A methionine, set in a loop beside an isoleucine and a proline, marks this site on the bacterial head-to-tail stopper. The site also takes in a largely nonpolar helical face and several charged side chains.

Target: MTALPRALASIFANPIMARDATLFPGGAGTGTPLRVIARLPDDVTTFAGARVLSDTLVVDMLVSSAPNLAPGDRIDMDGSSYTVQGEPVRDTERLIWTAELVPA

Starting minibinder, 86 residues: SEEEIIERFKDLEEGVEKIIELIEQGKVSSYSIIDILEDYFEDFEEENEEEDSEGGEGNPSEASSEMFKKLFKKLKRRLRKVKKRR

Co-folded model of the target and the binder:
Amino acid sequence: MTALPRALASIFANPIMARDATLFPGGAGTGTPLRVIARLPDDVTTFAGARVLSDTLVVDMLVSSAPNLAPGDRIDMDGSSYTVQGEPVRDTERLIWTAELVPA
Amino acid sequence: SEEEIIERFKDLEEGVEKIIELIEQGKVSSYSIIDILEDYFEDFEEENEEEDSEGGEGNPSEASSEMFKKLFKKLKRRLRKVKKRR
């Protein structure tokens, strides 16, 4: 057990950084608890000189909490349901999933 | 409670400090993890500008907001220092 996964786990457990969610693989089942950090978008909302409205959220989570994360999985958080859009991306250390969520 | 918030900040600082330490020792070379952490702290810092600070008993959330700014600014500076060394 290395120190990096432990340090990341403590960050994702911190309520200042992360929030509670529930993962439903394949969109069904009883769900499993999940901690997610919402990324603040770096890109501006201005596309082609007009305001672009995107309902897509970008979230991070520990790979250990969702080892089989896949397109079509459902994530419920803050009273809303979202679907994983497209292939989630892992960081170089394979410890963090980054996923795009769209309203379910 | 304010003490609970302070403890949560200390735990967050400890976790980030450990990650920075591992990077400085060359045990972690992941660029994406550094960028992820930096994004969290940079955007939080910009969001909490003071608008309505009258001071006094009615502003415990403002004390927490200023503590957030201070902590995140420190952590962001530490991360930028690590990136510059590379």
């Amino acid at each position: 057990m290395t120190a990096l996964p432990r340090a990341l786990a403590s960050i994702f457990a911190n309520p200042i950084m992360a929030r509670d969610a529930t993962l439903f693989p394949g969109g069904a089942g009883t769900g499993t608890p999940l901690r997610v950090i919402a990324r603040l978008p770096d890109d501006v909302t201005t596309f082609a000189g007009a305001r672009v409205l995107s309902d897509t959220l970008v979230v991070d989570m520990l790979v250990s909490s969702a080892p089989n994360l896949a397109p079509g999985d459902r994530i419920d958080m803050d009273g809303s349901s979202y679907t994983v859009q497209g292939e989630p991306v892992r960081d170089t250390e394979r410890l963090i999933w980054t996923a795009e969520l769209v309203p379910a | 409670s304010e003490e609970e918030i302070i403890e949560r900040f200390k735990d967050l600082e400890e976790g980030v400090e450990k990650i920075i330490e591992l990077i400085e020792q060359g045990k972690v070379s992941s660029y994406s993890i550094i960028d992820i952490l930096e994004d969290y702290f940079e955007d939080f810092e910009e969001e909490n500008e003071e608008e309505d600070s009258e001071g006094g008993e009615g502003n415990p959330s403002e004390a927490s907001s200023e503590m957030f700014k201070k902590l995140f600014k420190k952590l962001k500076r530490r991360l930028r220092k690590v990136k510059k060394r590379r």

All structures and outcomes here are computed predictions, and none has been checked by experiment.

At the start, binder helix 1 lies along the target from A3 to M17, helix 2 reaches the target's strands, and helix 3 touches target I16 and M17. Each candidate edits the incumbent, the best design so far. Target residues are always labelled as such, and all others are the binder's.

## Candidate 1

Q: What does L12I + F68Y do?

A: It is expected to hurt binding badly. In the incumbent, L12 of helix 1 rests against target I11 and M17, and F68 of helix 3 against target I16. The candidate has no reliable placement, so its contacts cannot show whether altered branching or the added hydroxyl matters more.

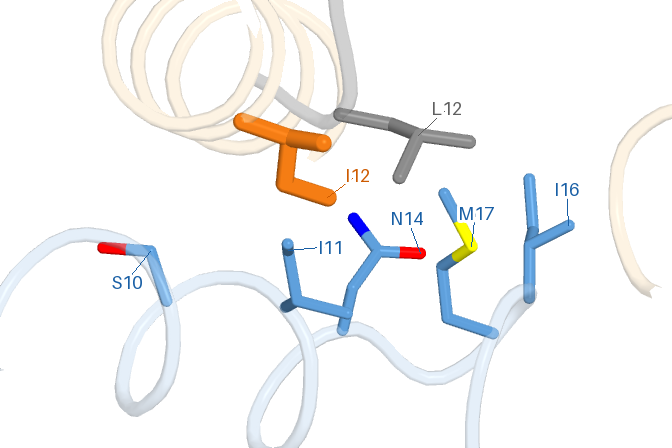
L12I near target I11, I16 and M17, with the old side chain gray, the new one orange and target residues blue. These views use one predicted model apiece and draw its polar contacts as dashes; only those that persist from model to model count as bonds in the text.

## Candidate 2

Q: How does I5L + R8Y + L12S + D39E fare?

A: Predicted binding is greatly diminished, and no trustworthy complex emerges. R8 originally makes a backbone hydrogen bond with target N14 and lies against target P15 and I16, while I5 and D39 make little contact. Serine may be too small and polar to replace L12.

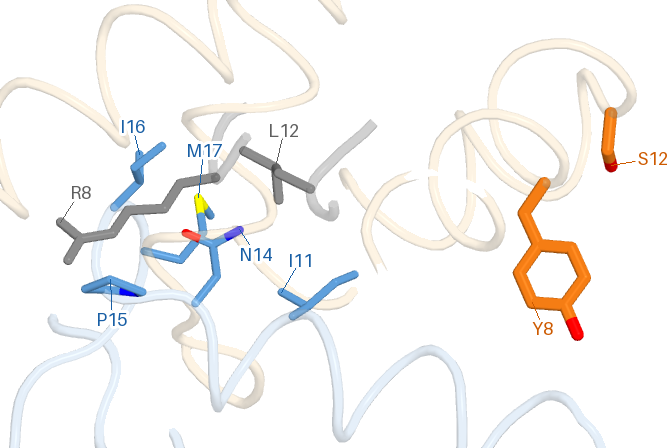
R8Y + L12S overlaid on the incumbent, beside target I11, N14, P15, I16 and M17.

## Candidate 3

Q: What follows from I19M + S32D + F41Y?

A: These edits are expected to hurt severely, leaving the docking uncertain. I19 normally meets target L4, A7 and L8, and F41 meets target M17. Besides altering those nonpolar contacts, the candidate puts an acid at position 32, where target D91 could repel it.

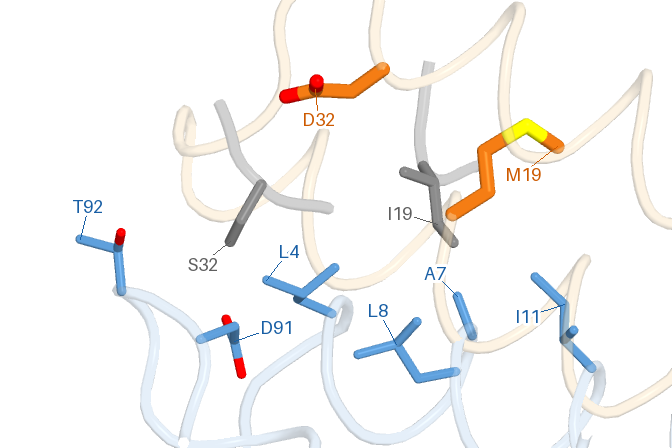
I19M + S32D overlaid on the incumbent, with target L4, A7, L8 and D91.

## Candidate 4

Q: What about L22V + L37K?

A: The pair is predicted to diminish binding sharply, with no dependable fit. L22 covers target A3 and L4, and L37 of helix 2 touches target I11. Valine has less reach, and lysine probably brings charge into a greasy contact.

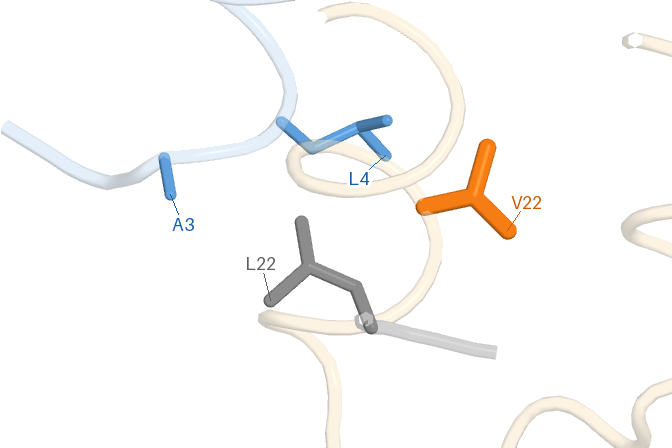
L22V overlaid on the incumbent, next to target A3 and L4.

## Candidate 5

Q: How does G15A + I33V + L37H + D39P compare?

A: It is expected to hurt, and its new contacts are uncertain. Valine trims I33, which lies against target L8, D91 and E93. Histidine makes position 37 more polar, and proline may distort helix 2.

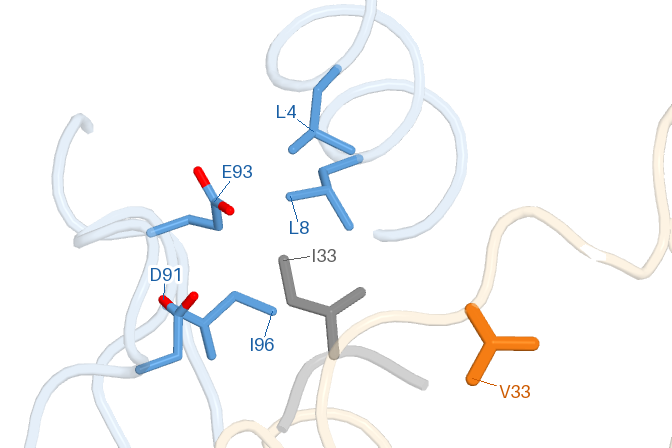
I33V overlaid on the incumbent, among target L8, D91 and E93.

## Candidate 6

Q: What happens with G15A + I36M + Y40F?

A: This set is expected to help and becomes the incumbent. Where glycine only grazes the target helix, A15 settles against target A7 and I11. M36 trades isoleucine's contact with target I96 for target F12, I37 and D60. F40 gives up tyrosine's hydrogen bond to target D60 and sits on target I16 and M17. Elsewhere, S30 gains a hydrogen bond to target D91. Fuller nonpolar packing plausibly contributes, though no single edit can take the credit.

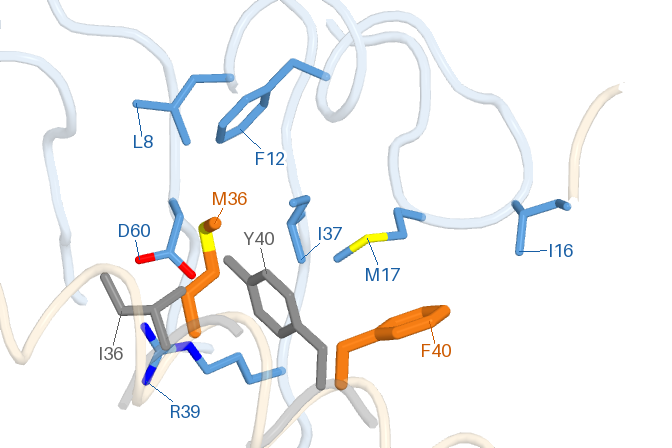
I36M + Y40F with target F12, I16, M17, I37 and D60.

## Candidate 7

Q: What is the effect of F9N + A15L + D39N + F40V?

A: Binding is predicted to diminish steeply, and the binder finds no clear position. The edits remove the F9 and F40 rings from the patch around target I16, along with the charge D39 now uses in a salt bridge to target R39. Leucine may also crowd the space A15 fills.

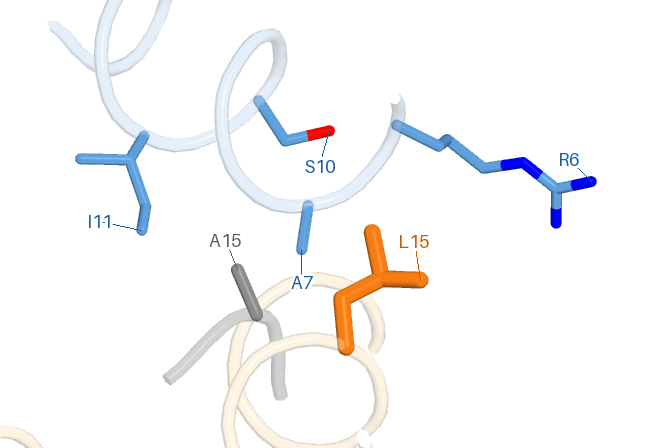
A15L facing target A7, S10 and I11.

## Candidate 8

Q: Where does L12F + I33T + F40L lead?

A: It is expected to hurt greatly, yielding no credible complex. L12 and F40 both touch target I16 and M17, so reshaping them together may spoil a shared fit. Threonine adds a hydroxyl where I33 meets nonpolar target L4 and L8.

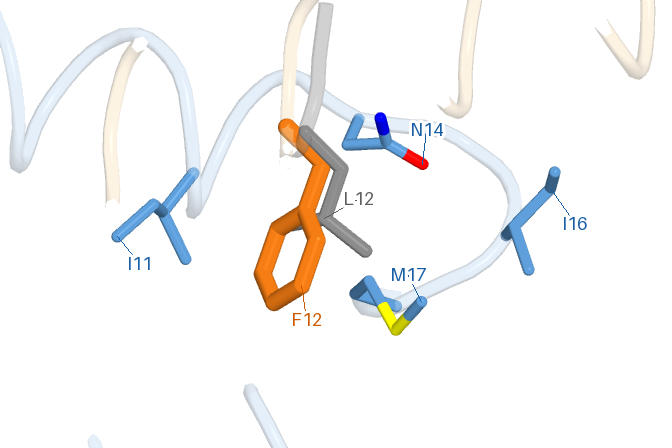
L12F beside target I11, N14, I16 and M17.

## Candidate 9

Q: And L12Y + F40R?

A: The pair is predicted to diminish binding. Y12 touches target I11, N14 and M17, while R40 meets target M17 and I37 and forms a salt bridge with target D60. Both positions lose target I16, however, and L37 loses target M17. The new charge pair may not repay the lost packing and the cost of drawing arginine out of water.

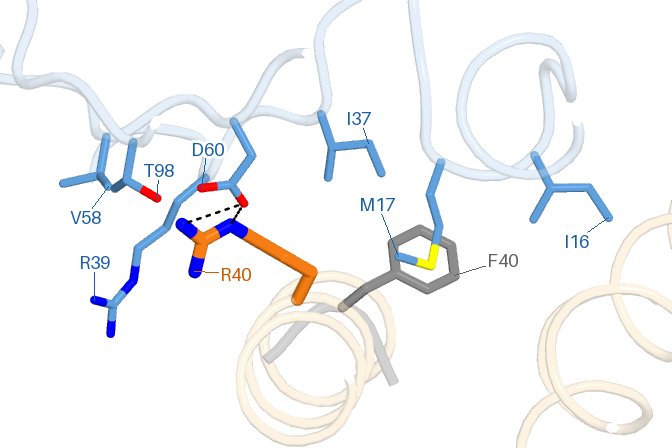
F40R among target I16, M17, I37 and D60.

## Candidate 10

Q: What comes of L22F + S30L + D39E?

A: These edits are expected to hurt heavily, and placement becomes unreliable. Leucine lacks the hydroxyl with which loop residue S30 can hydrogen-bond to target D91. Phenylalanine could be too bulky against target A3 and L4, and glutamate lengthens the side chain paired with target R39.

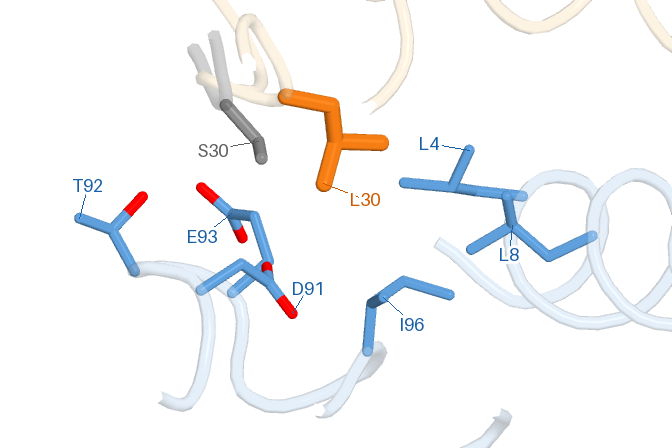
S30L near target D91, T92 and E93.

## Candidate 11

Q: How does L12E + S30R turn out?

A: Predicted binding is much diminished, with no settled arrangement. Arginine might seem suited to acidic target D91 and E93, but it replaces a compact hydrogen-bond partner. Glutamate at position 12 would meanwhile press a charge against target I16 and M17, which is probably costly.

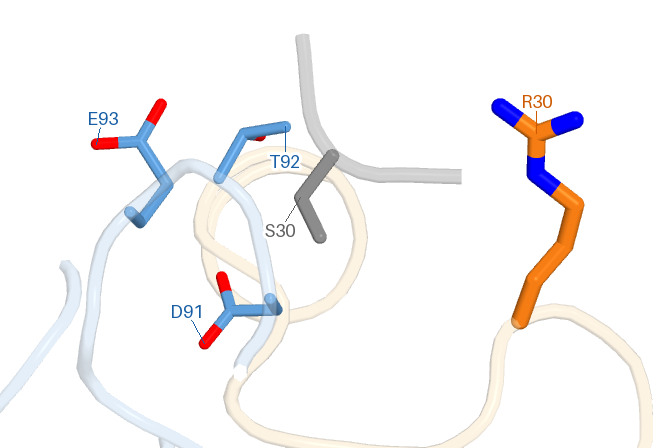
S30R overlaid on the incumbent, by target D91, T92 and E93.

## Candidate 12

Q: What does L12V + D43E bring?

A: It is predicted to boost binding, and both edits carry forward. V12 keeps target M17 and exchanges target I16 for target N14. On helix 2, D43 hardly reaches the target, whereas E43 lies against target R39 and hydrogen-bonds to the backbone of target L40. Glutamate's extra length may explain the gain, but neither edit is tested alone.

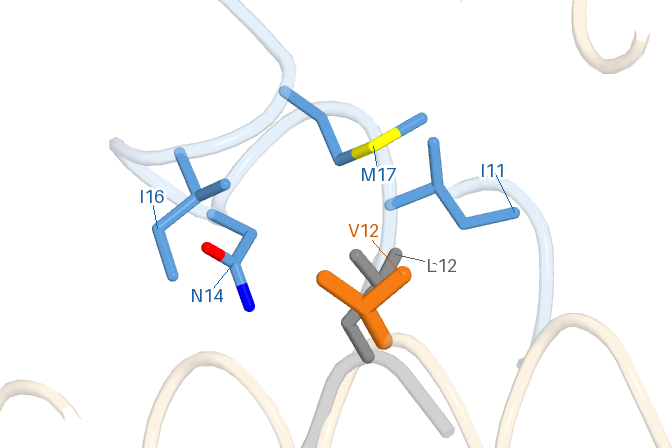
L12V with target I11, N14, I16 and M17.

## Candidate 13

Q: How about D35W + D39E + E43I?

A: The trio is expected to hurt badly and cannot be docked with confidence. All three positions lie near target R39, which D35 brushes, D39 pairs with and E43 rests against. Isoleucine cannot reproduce glutamate's side-chain hydrogen bonding, and tryptophan may be too large for this polar region.

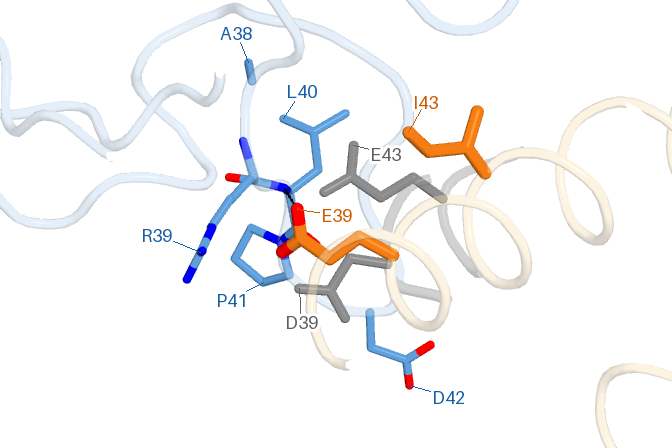
D39E + E43I alongside target R39, L40 and D42.

## Candidate 14

Q: What results from S32T + D39N?

A: The pair is expected to help, making a new incumbent. T32 keeps serine's contact with target D91 and adds target I96, plausibly through its extra methyl group. N39 still touches target R39 but loses the salt bridge, which suggests that this charge pair is dispensable here.

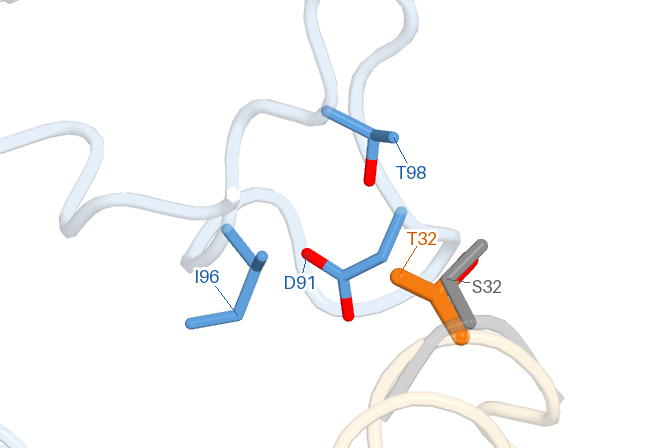
S32T beside target D91, I96 and T98.

## Candidate 15

Q: What does D11T + S29K change?

A: It is predicted to diminish binding. Before and after, position 11 only skims target S10 and N14, as position 29 does target T92 and E93, so these contacts do not explain the result. Farther off, I19 gains target L4, while L37 loses target I11 and F72 loses target I16.

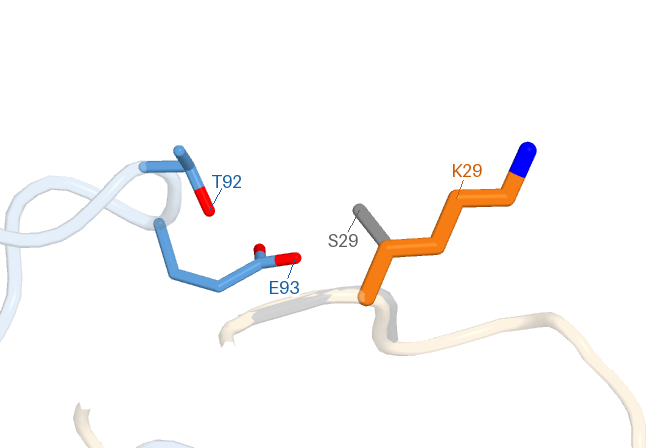
S29K near target T92 and E93.

## Candidate 16

Q: How does V12L + L22I + I23L + S29K perform?

A: A boost to binding is predicted, and all four edits are kept. The restored L12 adds target I16 to valine's contacts with target N14 and M17. I22 retains target A3 and L4, L23 stays off the interface, and K29 remains marginal. K18 and I19 gain contacts along the target helix, although A15, L37 and F40 lose some packing. Helix 1 may sit better overall. S29K also appears in the previous candidate, so its own effect is unclear.

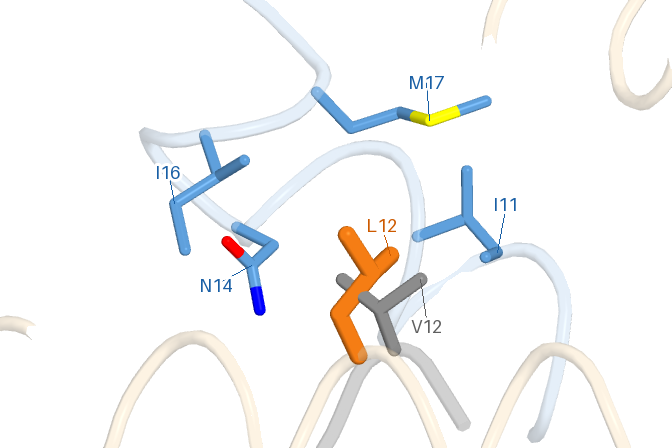
V12L next to target I11, N14, I16 and M17.

## Candidate 17

Q: What happens with R8L + D11T + E45I?

A: This set is expected to hurt, so the incumbent stands. L8 preserves the backbone hydrogen bond with target N14 and the packing against target P15 and I16. Position 11 remains peripheral, and position 45 has no lasting contact. The contacts leave the loss unexplained, though removing three charged side chains might affect the binder's own helices.

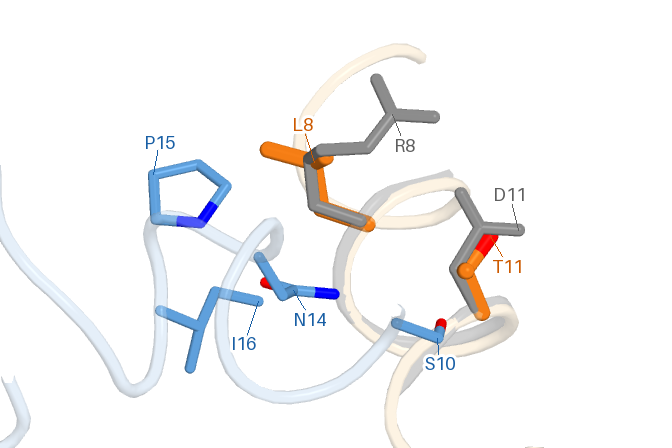
R8L + D11T with target S10, N14, P15 and I16.

## What this target wants

Candidate 16 is the best overall, with a large predicted boost to binding over the start. It carries G15A + L22I + I23L + S29K + S32T + I36M + D39N + Y40F + D43E.

Final sequence: SEEEIIERFKDLEEAVEKIIEILEQGKVKSYTIIDMLENFFEEFEEENEEEDSEGGEGNPSEASSEMFKKLFKKLKRRLRKVKKRR

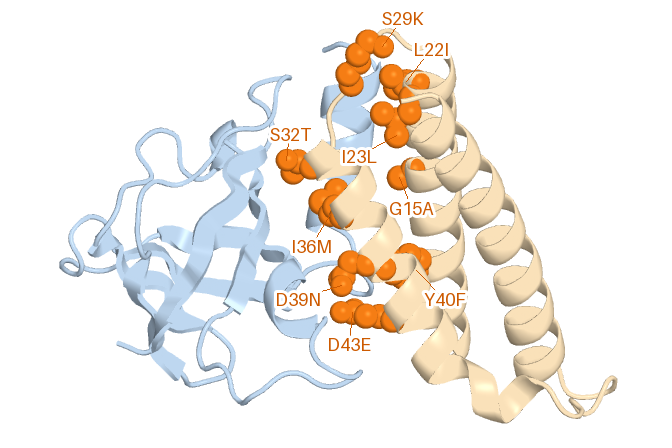
The whole final complex, with the target pale blue, the binder pale orange and side chains that differ from the start as orange spheres.

The predictions favor nonpolar cover for target I16 and M17, supplied by F9, F40 and leucine or valine at position 12, beside a backbone hydrogen bond from position 8 to target N14. Along the target helix, they favor a small A15 and aliphatic side chains at 19, 22 and 33. A long, flexible M36 spans target F12, I37, D60 and I96.

At the polar edges, the preferred designs place small hydroxyl-bearing residues, S30 and T32, by target D91, and keep positions 39 and 43 polar near target R39. A salt bridge there appears optional.

The predictions argue against charge at 12, 37 or 40, aromatic rings at 12, and large side chains at 15 or 30. Because every candidate combines edits, these preferences are inferred from combinations and remain uncertain for any one position.